Researcher: How does a small protein grip a surface where exposed hydrophobic side chains sit among charges and a strand offers backbone hydrogen bonds? That is the problem posed by our target, a peptidase A2 domain-containing protein from a marine sediment metagenome.

Target sequence: MKFPYLTLPSITPLGKTIIDKVPILKIEFKEFYLNCMIDTGAHVSMMPAEFGVAIGLNIKRGEPLLITGIDNIAIPSYIHKVEFYVGKILCKIEVAFSEKFKFPYGLLGRRDFFDMFKIHFYQSEGFFELETY

Starting minibinder, 70 residues: MEKWELSFPLSKVNGYSVEFSIREDEEGKTYDLVFRITDKDGNEFEEKRKIKRLEDLREVIKEVLEKLKQ

Modeller: Every structure and every effect on binding here comes from computation, not experiment. Initially, the binder's first strand pairs with target Y33 and E31, while binder L6 and F8 lie against target F51. The binder's helix meets the target helix around V53 and A54. Each candidate is compared with the baseline, the best design so far.

Researcher: Rate S11D as positive, negative, or null for affinity.

Modeller: Null, most likely. Binder loop residue 11 keeps its backbone hydrogen bond to target E31, which doesn't require serine. Aspartate adds contact with E31 but sits near target E28, a like charge, so the effects may cancel. The baseline stays.

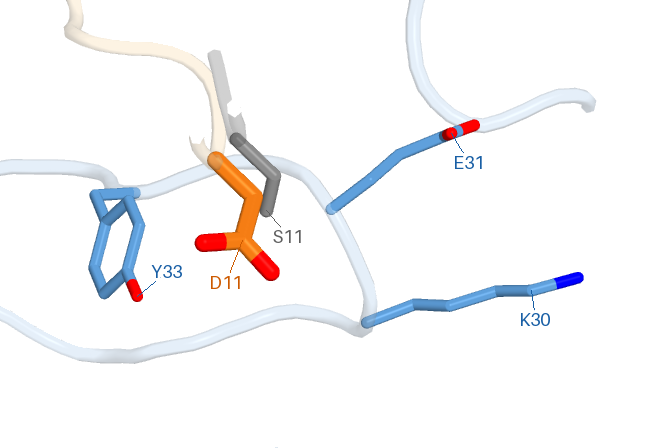
S11D beside target K30, E31 and Y33, with the old side chain gray, the new one orange and target residues blue. Each close-up shows one of several predicted models, with close polar atoms joined by dashes; a bond that most other predictions lack is treated as absent in the text.

Researcher: I'm tempted to drop P9E from the panel. Would that mean missing a better binder?

Modeller: Yes, keep it; it is predicted to bind better. Glutamate preserves proline's backbone bond and contact with target Y33, and adds a salt bridge to target K26. That charge pairing plausibly explains the gain, and binder S11 also picks up a hydrogen bond to target E31's backbone. P9E joins the baseline.

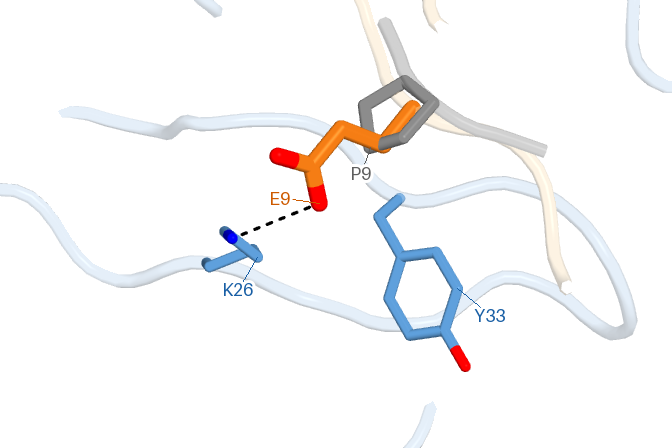
P9E with target K26 and Y33.

Researcher: Is L6M+I61A likely to be harmful to binding?

Modeller: Yes, likely very harmful. Binder L6 rested against target P48, E50, F51 and P104, and helix residue I61 against target F32 and A54. Now the complex can't be placed reliably. Flexible methionine and small alanine may fill these spaces poorly, but I can't separate their effects. Neither is kept.

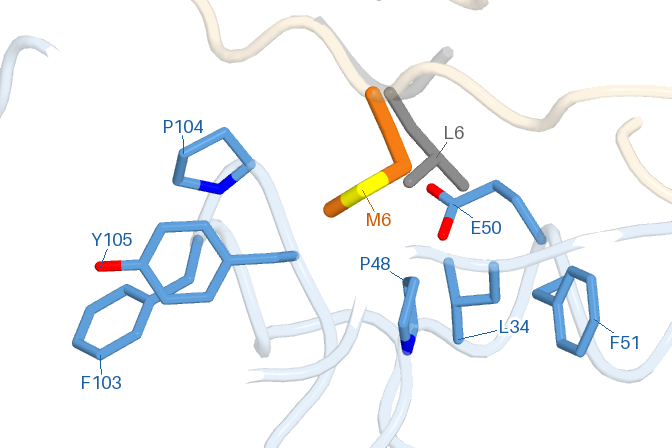
L6M with target L34, P48, E50, F51, F103, P104 and Y105.

Researcher: How would you rate W4P+S11D for affinity?

Modeller: Null, most likely. Binder W4 touched target P48, E50, K102 and F103 and hydrogen-bonded to the backbone there; proline touches only K102. Binder D11 gains a hydrogen bond to target Y33, though still near target E28. Binder F8 also loses target F32 and A54. The contacts don't explain why so much loss is tolerated. The baseline is unchanged.

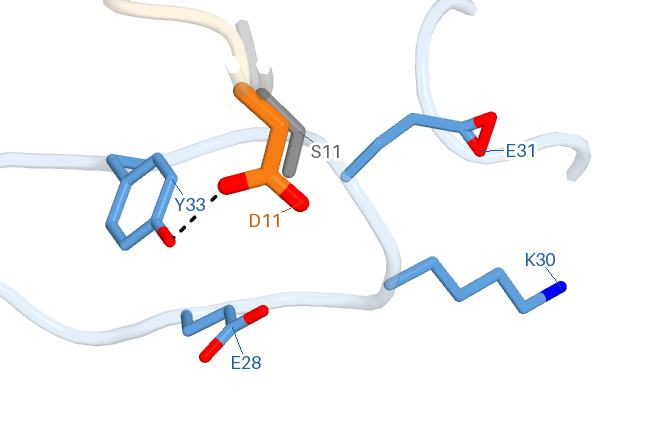
S11D with target E28, K30, E31 and Y33.

Researcher: Would dropping E5R+E9L mean missing a better binder?

Modeller: No, drop it; predicted binding declines. Binder residue 5, which only grazed target P104, now forms a salt bridge with target E50 but brings positive charge near target K102. Leucine at binder position 9 gives up the K26 bridge and the Y33 backbone bond, and binder W4 loses contacts too. Either substitution could be responsible.

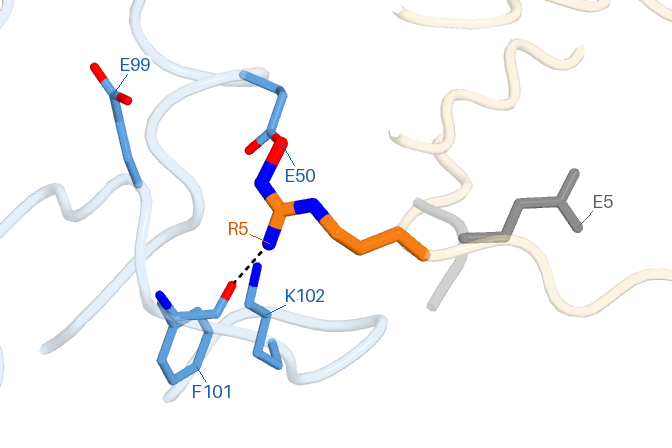
E5R with target E50, E99, F101 and K102.

Researcher: Is L54F+R58V likely to hurt?

Modeller: Yes, likely a great deal. In the binder's helix, L54 lay against target E50 and V53, while R58 hydrogen-bonded to target A54's backbone and touched G56. No dependable arrangement emerges with the pair. Phenylalanine may crowd the site, and valine's side chain can't donate that bond, but neither is tested alone. We keep the baseline.

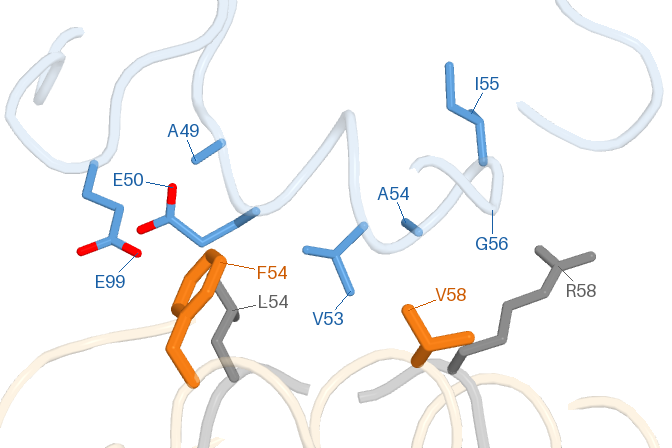
L54F+R58V with target A49, E50, V53, A54, I55, G56 and E99.

Researcher: Rate L6V: positive, negative, or null?

Modeller: Negative, most likely. Of leucine's target partners, P48, E50, F51 and P104, valine retains only P48. In this baseline, the shorter side chain apparently leaves a hydrophobic patch uncovered with nothing to compensate. Leucine stays.

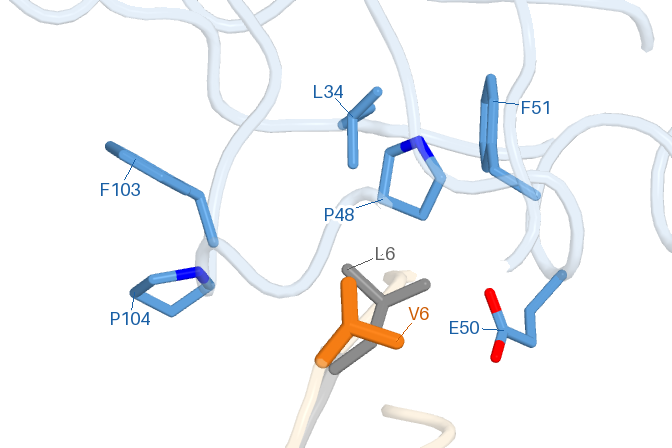
L6V with target L34, P48, E50, F51, F103 and P104.

Researcher: If I drop E9R+Y31F, do I miss a better binder?

Modeller: No, drop it; predicted binding falls sharply, and the binder's position becomes uncertain. Arginine replaces the glutamate that paired with target K26, so repulsion is a reasonable suspect. Binder Y31 only brushed target E50, though losing its hydroxyl could matter too.

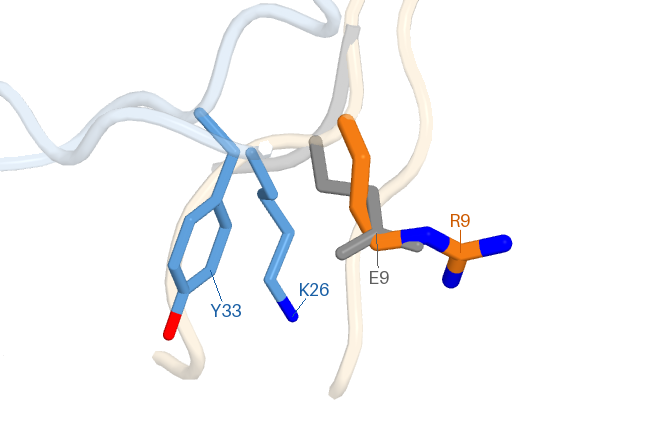
E9R with target K26 and Y33.

Researcher: Is E9W+L57V likely to be harmful?

Modeller: Yes, likely severely, with no trustworthy model of the complex. Tryptophan can't form the salt bridge to target K26. Valine is shorter and less suited to a helix than binder L57, which touched target V53 and A54. The blame can't be divided, and both are discarded.

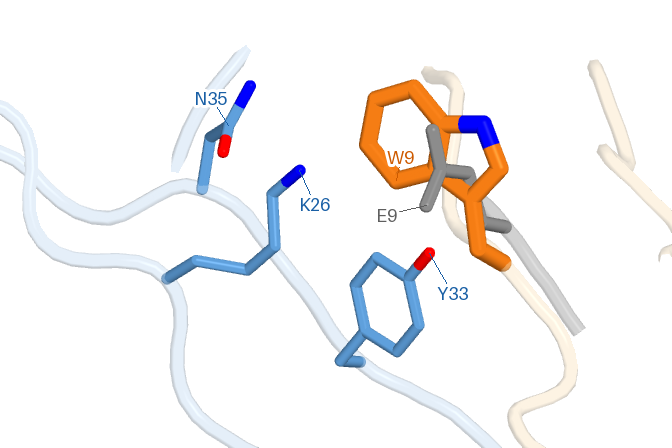
E9W with target K26, Y33 and N35.

Researcher: What rating does L6P get for affinity?

Modeller: Negative, most likely. Proline keeps only target P48 from leucine's contacts, and binder W4 loses its hydrogen bonds to the backbone of target K102 and F103. Besides having less reach, proline lacks an amide hydrogen and may distort the strand. The baseline holds.

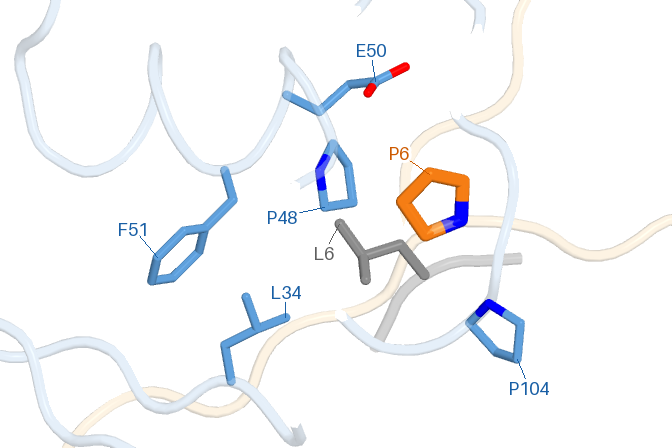
L6P with target L34, P48, E50, F51 and P104.

Researcher: I'm tempted to drop L57P. Would I miss a better binder?

Modeller: No, drop it; binding is predicted to be far weaker. Leucine sat against target V53 and A54, whereas the proline variant finds no convincing placement. Proline probably disrupts the binder's helix as well as removing that hydrophobic contact.

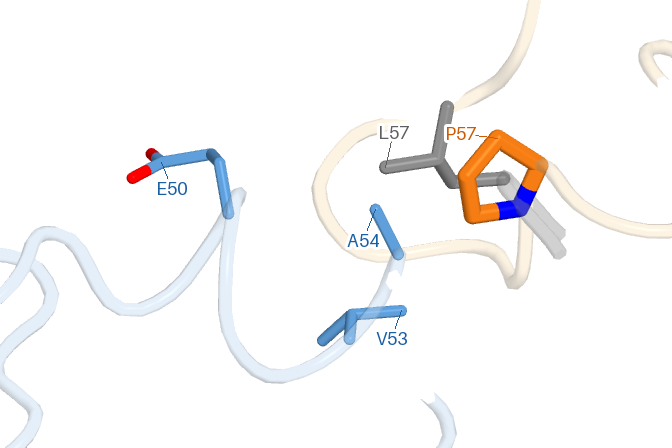
L57P with target E50, V53 and A54.

Researcher: Is L57N+I61Q likely to harm binding?

Modeller: Yes, likely very harmful. These binder positions, a helical turn apart, covered target V53, A54 and F32, and now the docking is unreliable. Burying polar amides against nonpolar groups is costly, which could explain it, though their shares are unknown. Neither carries forward.

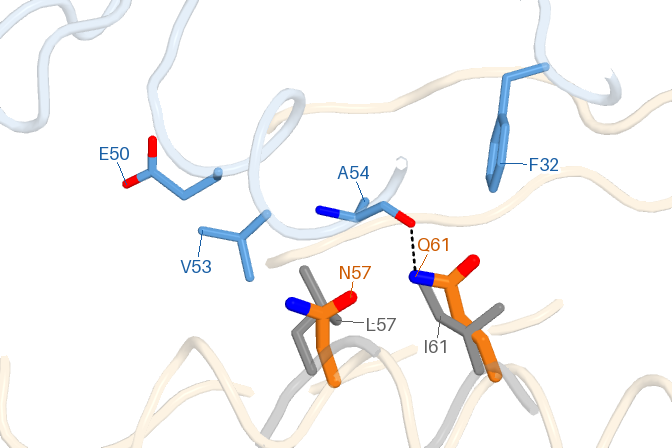
L57N+I61Q with target F32, E50, V53 and A54.

Researcher: Rate L10I for affinity.

Modeller: Strongly positive, most likely. Binder residue 10 keeps its contact with target F32 and now also touches target E31, while binder W4 loses a hydrogen bond to target K102's backbone. Those small changes hardly explain so large a gain. Isoleucine branches close to the backbone and favors strands, so it may steady the pairing. L10I enters the baseline.

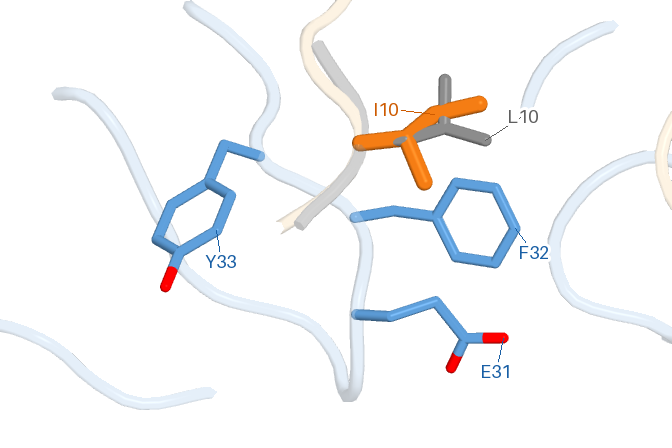
L10I with target E31, F32 and Y33.

Researcher: Would leaving out L65R cost us a better binder?

Modeller: No, it is expected to bind about the same. Binder helix residue 65 had no consistent target contact, and arginine reaches target E31 to form a salt bridge. A bridge at the rim may barely repay the cost of displacing water. It isn't adopted.

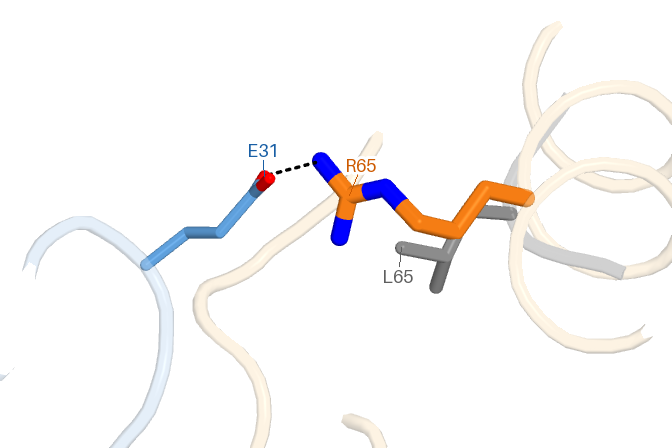
L65R with target E31.

Researcher: Is W4P+S11K likely to be harmful?

Modeller: No, likely neutral. Proline again touches only target K102, giving up tryptophan's contacts with target E50 and F103. Lysine keeps the backbone bond to target E31 and adds a salt bridge to target E28, while binder L6 and F8 lose some hydrophobic contacts. Gains may offset losses, although the earlier pairing with aspartate was neutral too. The baseline stays.

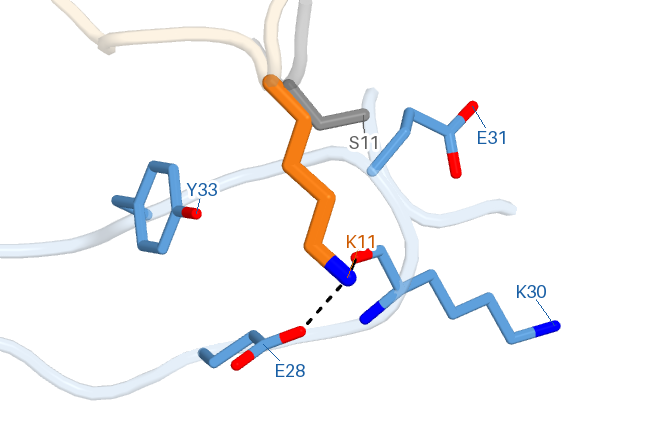
S11K with target E28, K30, E31 and Y33.

Researcher: Rate L6V+V34L as positive, negative, or null.

Modeller: Positive, most likely. Valine keeps target P48 and trades F51 and P104 for E50 and K102. Binder E5 gains a backbone bond to target F103 and binder S7 reaches target P104, while binder W4 loses its hold. Binder residue 34 has no steady target contact either way, so leucine there may act through the binder's core. L6V alone was predicted to be worse, but that baseline lacked I10, so I can't credit V34L specifically. Both carry forward.

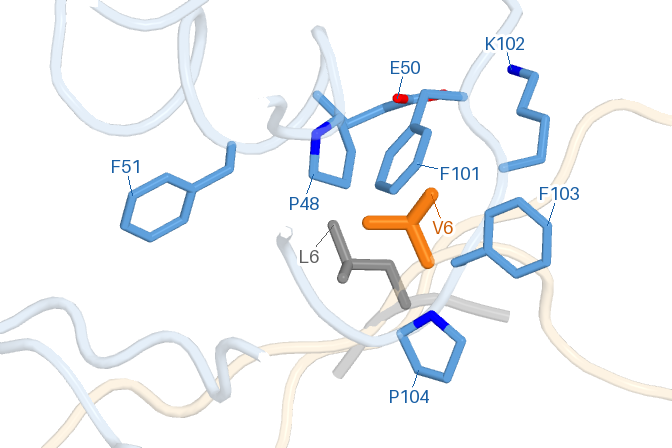
L6V with target P48, E50, F51, F101, K102, F103 and P104.

Researcher: Which design is best overall?

Modeller: The one carrying L6V+P9E+L10I+V34L. It is predicted to bind far better than the start, with a confidently modelled interface.

Final sequence: MEKWEVSFEISKVNGYSVEFSIREDEEGKTYDLLFRITDKDGNEFEEKRKIKRLEDLREVIKEVLEKLKQ

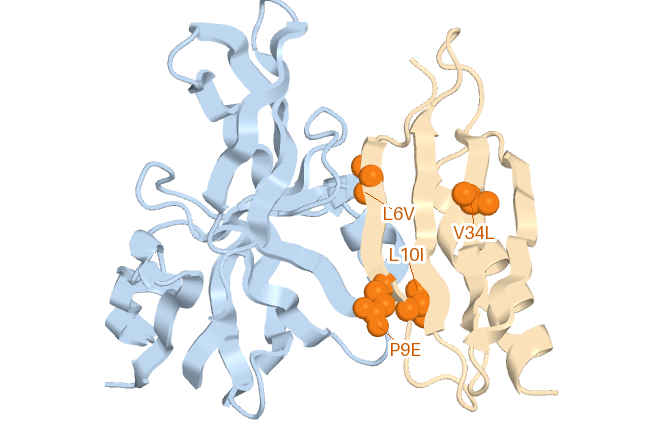
The whole final complex, with the target pale blue, the binder pale orange and side chains that differ from the start as orange spheres.

Researcher: So what does this target want from a binder?

Modeller: The predictions favor a strand whose backbone pairs with target E31, Y33 and F103. Along it, they favor glutamate at binder position 9 facing target K26, and isoleucine at 10 against target F32. Binder F8 covers target F32, L34, F51 and A54, though it is never varied. Position 6 suits a branched hydrophobic residue: leucine, or valine in the company of I10 and L34.

On the binder's helix, they favor keeping hydrophobic L54, L57 and I61 against the target's helix and F32, with R58 bonded to target A54's backbone, although most of that evidence comes from paired substitutions. Binder positions 4, 11 and 65 look tolerant, and the extra salt bridges from 11 and 65 bring no predicted net gain. The predictions argue against proline at 6 or 57 and, less certainly, against losing the acid at 9 or putting small or polar residues at 57 and 61.